Varying a nanobody against a RidA family protein

The target is a RidA family protein from Chloroflexota: MDKLRKEYPDIAPTGPTHVRAVRYGDLMFMSGVTALGTSAYGKSIVEQAGAALSKIKNILGKENASMDDIVKLTTYVTNVEDYREFEEQINNVWAEAFNGEYPANSLIGVAALAHEGLSIEIEAIVGF

The starting nanobody, numbered sequentially along its chain: EVQLVESGGGLVQAGGSLRLSCVASGITSPLLTMAWYRQPPGNERDWVATIKGDKTYYADSVKGRFTVSRDNAKNTLYLQMNSLEPEDTATYYCWDYLRNIWGQGTLVTVSS

Computed backbone of the complex, before any changes:
């Protein structure tokens, strides 16, 4: 059984010691996706959520898949109160991305993310 | 403080070649993942090429014509651009993944 290591440097570049995704059988495990390298970097959690989901959607397009193929998201935020304050707007971002069929999701508050300007990071497990 | 400075842009005839440089100053650690982007006049910034360790990646539109390379002794990233086309006209920027910093850009104009 092969592990296929995938990179999408046009969409979401990676650091030196990880890859964007690993496909193993019918599952693909994506590294957490953020607003890094986009105009949303350092902006609101709503803008950053949109940028992260847009990257995930584009990556799945490269695999001839869609957001409907996501089985699990894990959503990391640096400020849960910001998330709660803007939850309606964030829900609209999700609704636009998933068209009414939503994956499992965990929302988790963390102290920090890898780059100072990040407020949200989203990792995905995709089923084929 | 870390700074990226691009150079080597200019006016070139279609079919010609240019070599861009991106010199990093003020760094205390290696340049491990670096990329070139370009912004055509009136358009969004597009990805061109990435170097990550020993691996290189290219946008389909430049594959076979452009080569990204790095000289770690000089803290310099290069973009060799061959067989230039008018569609390659843009301001070219280098980007450092680790530090999320951009250079100021260097303008490349390809005339027919």
């Amino acid at each position: 059984m092969d592990k296929l290591r995938k990179e999408y440097p046009d969409i979401a570049p990676t650091g030196p010691t990880h890859v964007r995704a690993v496909r193993y059988g019918d599952l693909m495990f994506m590294s957490g996706v953020t607003a890094l390298g986009t105009s949303a970097y350092g902006k609101s959690i709503v803008e950053q959520a949109g940028a992260a989901l847009s990257k995930i959607k584009n990556i799945l397009g490269k695999e001839n898949a869609s957001m409907d193929d996501i089985v699990k998201l894990t959503t990391y935020v640096t400020n849960v109160e910001d998330y709660r304050e803007f939850e309606e707007q964030i829900n609209n971002v999700w609704a636009e991305a998933f068209n009414g069929e939503y994956p499992a999701n965990s929302l988790i508050g963390v102290a920090a993310l890898a780059h100072e300007g990040l407020s949200i990071e989203i990792e995905a497990i995709v089923g084929f | 403080e870390v700074q990226l400075v691009e150079s080597g842009g200019g006016l070139v005839q279609a079919g010609g070649s240019l070599r861009l440089s991106c010199v990093a100053s003020g760094i205390t650690s290696p340049l491990l993942t670096m990329a070139w982007y370009r912004q055509p006049p009136g358009n969004e910034r597009d990805w061109v090429a990435t170097i990550k360790g020993d691996k290189t990646y290219y946008a389909d539109s430049v594959k076979g014509r452009f080569t990204v390379s790095r000289d770690n002794a000089k803290n310099t990233l290069y973009l060799q651009m061959n067989s230039l086309e008018p569609e390659d006209t843009a301001t070219y920027y280098c980007w450092d993944y680790l530090r999320n910093i951009w250079g100021q850009g260097t303008l490349v104009t390809v005339s027919s």

All structures and binding changes here are computed, and none has been confirmed by measurement.

1. The first variant has serine in place of Leu32 (CDR1), tyrosine in place of Lys52 (CDR2) and leucine in place of Tyr97 (CDR3). For predicted binding, the trio is detrimental. Ser32 only grazes the target's Pro16, and Tyr52 trades lysine's salt bridge to target Glu7 for a hydrogen bond. Leu97 gives up tyrosine's hold on target Thr14 and Gly15. The starting design stays the baseline.

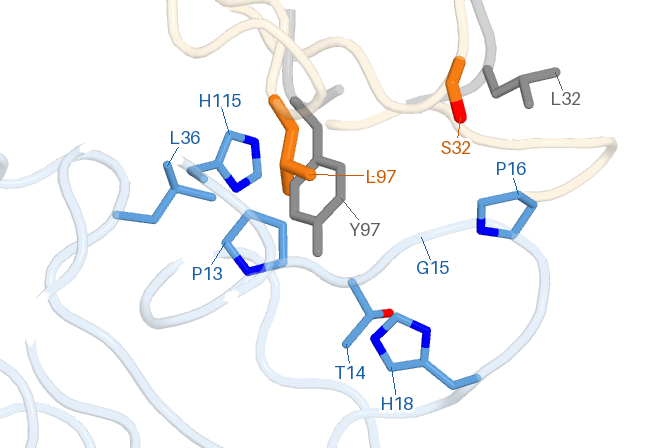
Leu97 and Ser32 near target Pro13 to Pro16, with old side chains gray, new ones orange and the target blue. In every panel, a dashed line is a polar contact in that particular model; the text follows the consensus of the predictions, so the two can differ.

2. Next come phenylalanine in place of Tyr97 and leucine in place of Asn100, both in CDR3. Think of them as a large predicted downgrade. The original residues lie against the target's Leu36, and Tyr97 hydrogen-bonds to its Gly15 backbone. Phenylalanine lacks the hydroxyl, but without a reliable modelled complex, the cause stays open.

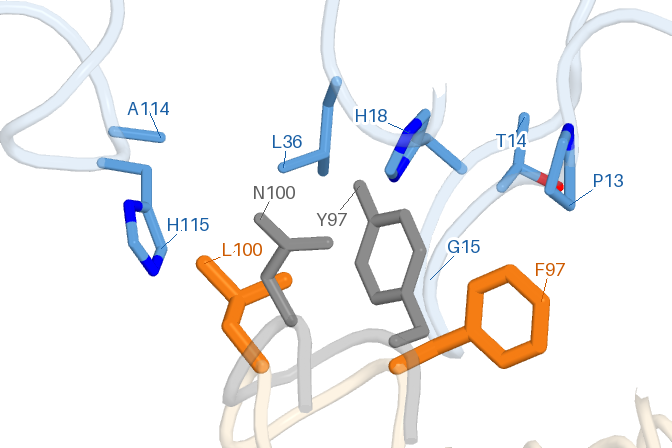
Phe97 and Leu100 with target Pro13, Gly15, Leu36 and His115.

3. This variant puts valine in place of Thr33 (CDR1) and alanine in place of Arg99 (CDR3). Relative to the baseline, it is a better predicted binder, and both swaps carry forward. Threonine's hydrogen bond to the target's Thr14 backbone gives way to packing on Gly15 and Pro16, which may suit nonpolar valine. Position 99 makes no lasting contact either way, though it could still contribute.

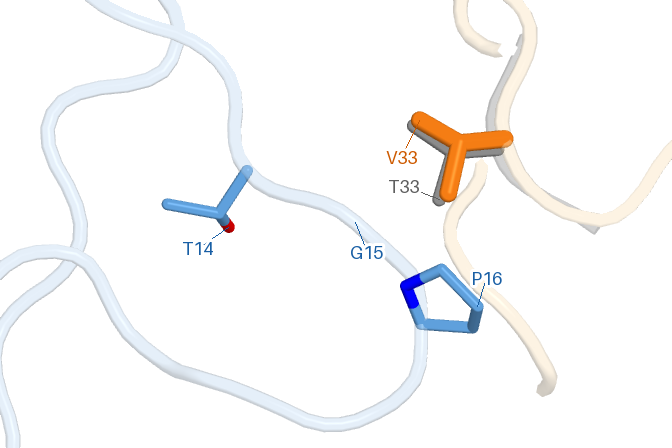
Val33 beside target Thr14, Gly15 and Pro16.

4. With histidine in place of Tyr57 (CDR2) and isoleucine in place of Tyr97, predicted recognition is poorer than the baseline's. His57 keeps the target's Pro9 but loses Glu7, while Ile97 keeps only Pro13 from tyrosine's broad footprint. The binder's Leu98 newly reaches target Pro16, apparently without compensating.

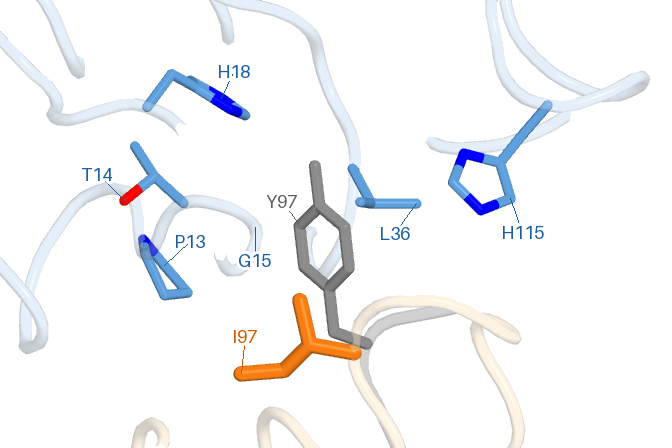
Ile97 with target Pro13, Gly15, Leu36 and His115.

5. Here we have leucine in place of Tyr57 and aspartate in place of Tyr97. As far as predicted binding goes, the pair is highly detrimental. No dependable complex emerges. Both swaps remove rings that rest on target prolines, and burying aspartate's charge near the target's Pro13 and Leu36 could be costly.

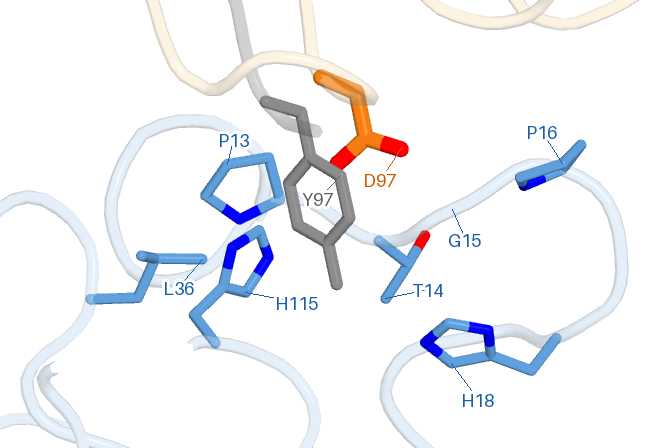
Asp97 with target Pro13, Gly15, Leu36 and His115.

6. Take tryptophan in place of Leu32, tyrosine in place of Lys52 and phenylalanine in place of Tyr57. The model treats these as a steep downgrade. Trp32 still meets the target's Pro16. Tyr52 preserves lysine's hydrogen bonds to the target backbone at Gly15 and His18, but loses the Thr14 bond and the Glu7 salt bridge. Phe57 also lets go of Glu7, so neglecting that acid may be the problem.

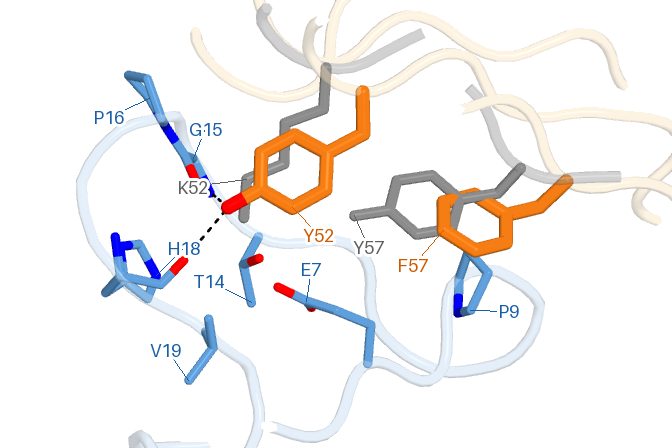
Tyr52 and Phe57 with target Glu7, Pro9, Gly15 and His18.

7. Threonine in place of Lys52 and asparagine in place of Tyr57 make a far poorer predicted binder than the baseline. Thr52 hydrogen-bonds to the target's Thr14 backbone, but this short, neutral side chain cannot reproduce lysine's links to Glu7 and His18. Asn57 touches only target Pro9.

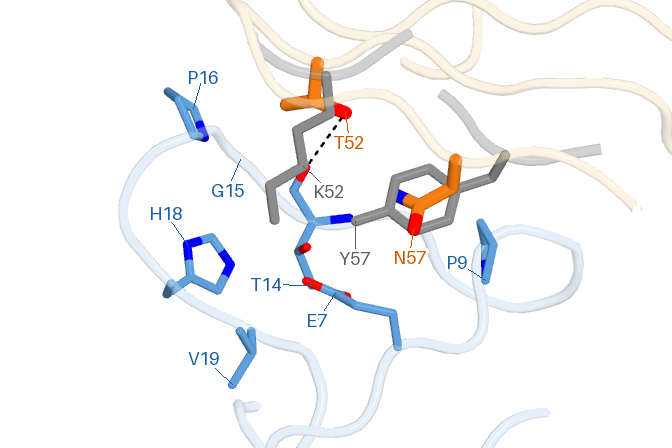
Thr52 and Asn57 with target Glu7, Pro9 and Thr14.

8. With asparagine in place of Lys52 and lysine in place of Tyr57, computed recognition falls well below the baseline. Asn52 retains just the hydrogen bond to the target's Gly15 backbone. Lys57 lies against target Glu7 and Pro9 without forming a salt bridge, suggesting that a positive charge needs precise placement.

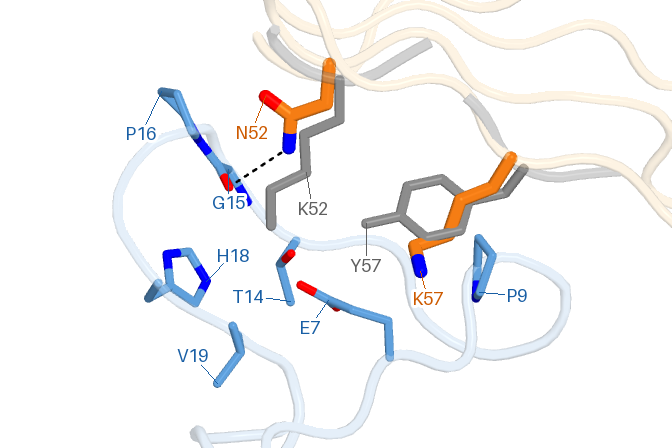
Asn52 and Lys57 with target Glu7, Pro9 and Gly15.

9. Now CDR2 takes phenylalanine in place of Lys52 and isoleucine in place of Thr56. For modelled binding, this is severely detrimental. Phe52 rests on the target's Pro13 to Gly15, but its ring offers none of lysine's polar bonds. The binder shifts, and its Val33 and Trp95 lose packing. Position 56 has no stable contact before or after.

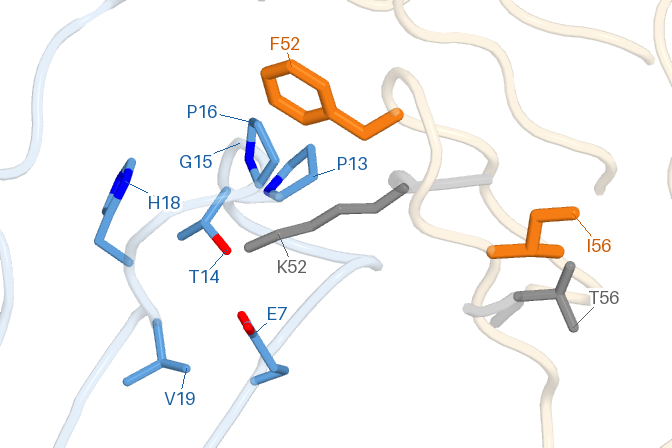
Phe52 and Ile56 with target Glu7 and Pro13 to Pro16.

10. This variant combines tyrosine in place of Leu32, tryptophan in place of Tyr57 and valine in place of Tyr97. Think of the set as a predicted upgrade, and the new baseline. Tyr32 and Trp57 keep their predecessors' target contacts, Pro16 for the former and Glu7 and Pro9 for the latter. Broad rings against prolines plausibly offset Val97, which touches only target Pro13. The binder's Thr50 gains a hydrogen bond to the target's Pro9 backbone, and Leu98 takes up packing on Pro16 as Val33 and Lys52 release it. No single swap can claim the gain.

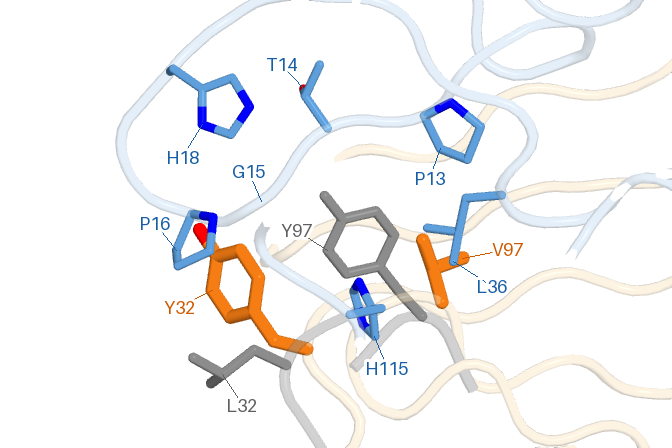
Val97 and Tyr32 with target Pro13, Pro16, Leu36 and His115.

11. Glycine in place of Pro30 (CDR1) and isoleucine in place of Thr56 yield a better predicted binder than the baseline, and both are kept. Neither position holds the target before or after, so contacts don't explain it. Ile56 also appeared in variant 9, which points to Phe52 as the likelier problem there.

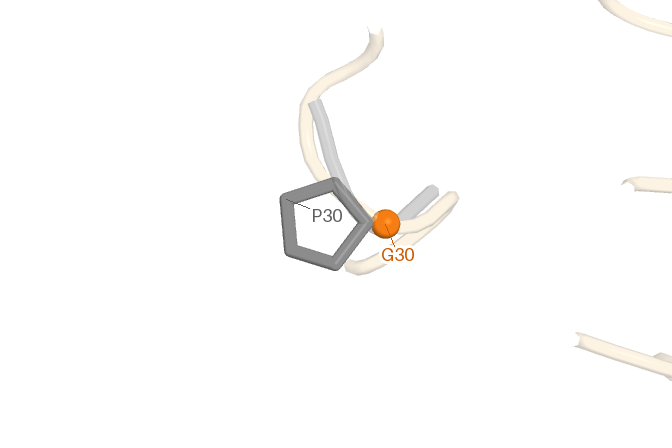
Gly30, with no target residue close enough to draw.

12. With isoleucine in place of Val97 and phenylalanine in place of Leu98, predicted recognition is much poorer than the baseline's. Packing on the target's Pro13 and Pro16 survives, but the backbone hydrogen bond from position 98 to target His115 disappears. The extra bulk may nudge CDR3 out of position.

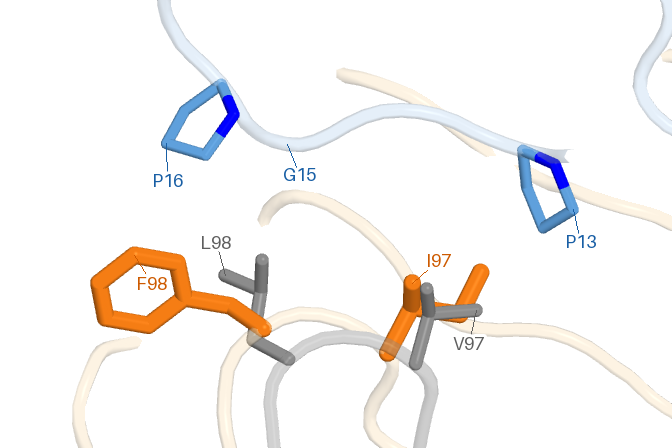
Phe98 and Ile97 with target Pro13, Gly15 and Pro16.

13. Next are alanine in place of Val33 and lysine in place of Asn100. In predicted binding terms, they are strongly detrimental. In the baseline, Val33 only brushes the target's Pro13 to Gly15, and Asn100 sits against its Leu36. A charge may fit poorly beside that leucine, but the variant's placement is too uncertain to tell.

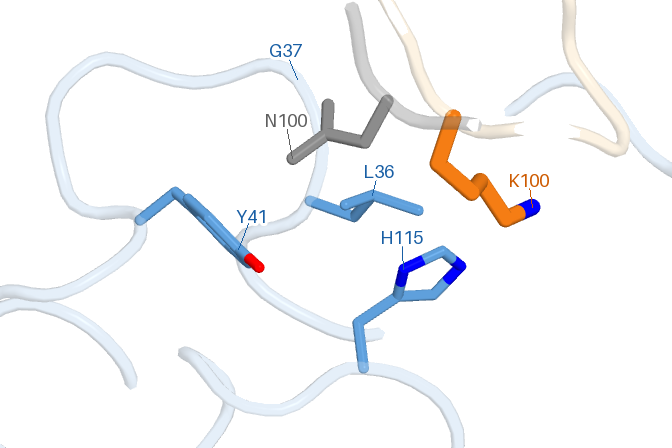
Lys100 with target Leu36, Gly37, Tyr41 and His115.

14. Consider phenylalanine in place of Val33, glutamine in place of Lys52 and proline in place of Asn100. They amount to a major predicted downgrade, with no trustworthy complex to inspect. Glutamine cannot form a salt bridge with the target's Glu7, phenylalanine might crowd the target's loop, and proline could distort CDR3.

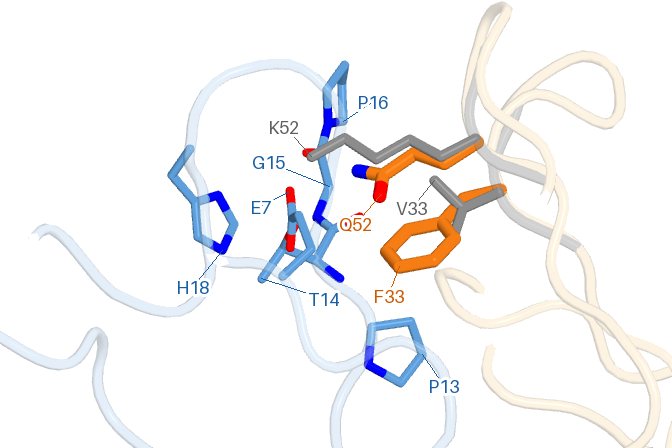
Gln52 and Phe33, laid onto the earlier design's pose, with target Glu7 and Pro13 to Pro16.

15. Tryptophan in place of Tyr32 and threonine in place of Val97 give a much poorer predicted binder than the baseline. Trp32 loses steady contact with the target's Pro16. Thr97 still touches target Pro13, but brings a hydroxyl to a nonpolar ring. Either could account for the drop.

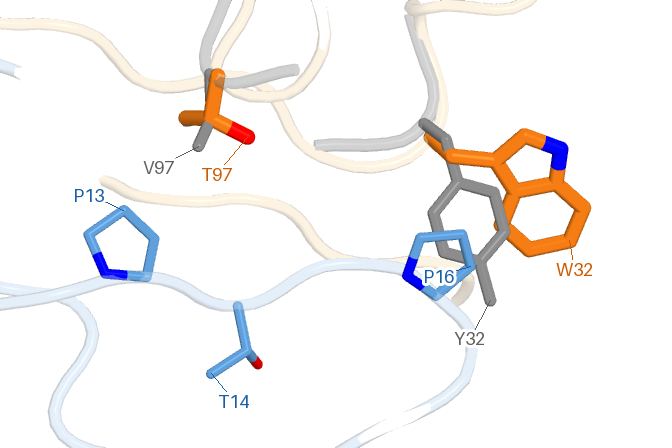
Thr97 and Trp32 with target Pro13, Thr14 and Pro16.

16. With leucine in place of Tyr32 and arginine in place of Asn100, computed recognition is far below the baseline. Leu32 keeps the target's Pro16, and Arg100 reaches His115 as well as Leu36. However, the binder's Trp95 comes away from target Pro13 and Leu36, and Thr50 loses its hydrogen bond. The long arginine may disturb how the binder sits.

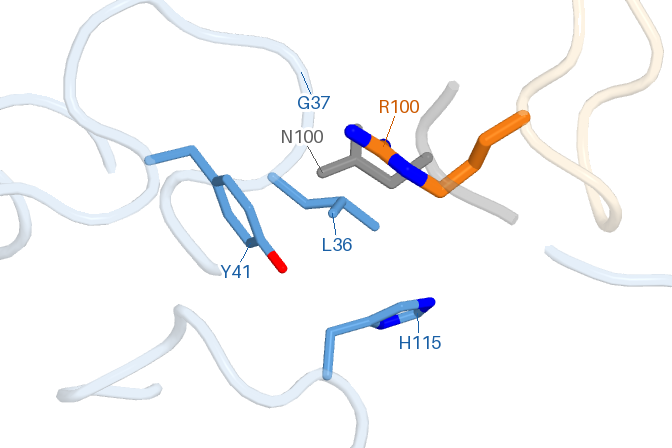
Arg100 with target Leu36, Gly37, Tyr41 and His115.

The best design overall is variant 11, with a confidently modelled interface and far better predicted binding than the start. It carries Gly30, Tyr32, Val33, Ile56, Trp57, Val97 and Ala99: EVQLVESGGGLVQAGGSLRLSCVASGITSGLYVMAWYRQPPGNERDWVATIKGDKIWYADSVKGRFTVSRDNAKNTLYLQMNSLEPEDTATYYCWDVLANIWGQGTLVTVSS

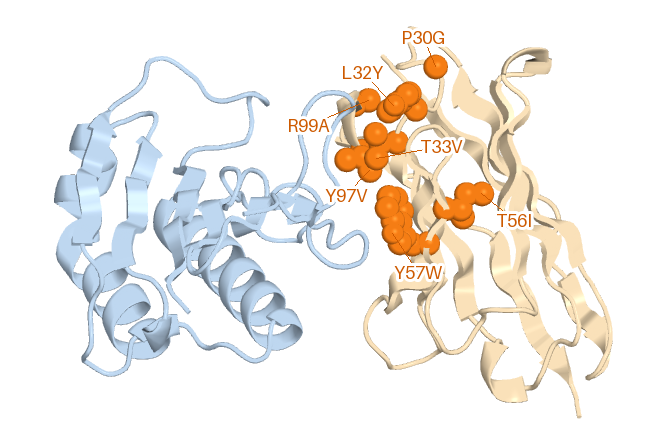
The final complex, with the target pale blue, the binder pale orange and side chains that differ from the start as orange spheres.

So what does this target want? The predictions favor a long, positive side chain at binder position 52, where lysine pairs with the target's Glu7 and hydrogen-bonds to Thr14 and the backbone of Gly15 and His18. Around it, they favor rings on the target's prolines: the binder's Tyr32 on Pro16, Trp47 and Trp57 on Pro9, and Trp95 on Pro13 and nearby Leu36. The binder's Thr50 adds a hydrogen bond to the Pro9 backbone.

In the final CDR3, they favor compact, nonpolar Val97, Leu98 with its backbone bond to target His115, and small, neutral Asn100 against target Leu36. They disfavor replacing Lys52 or Asn100, shrinking position 57, putting tryptophan at 32, and enlarging Val97 and Leu98 together. Every variant combines swaps, so these preferences remain inferences.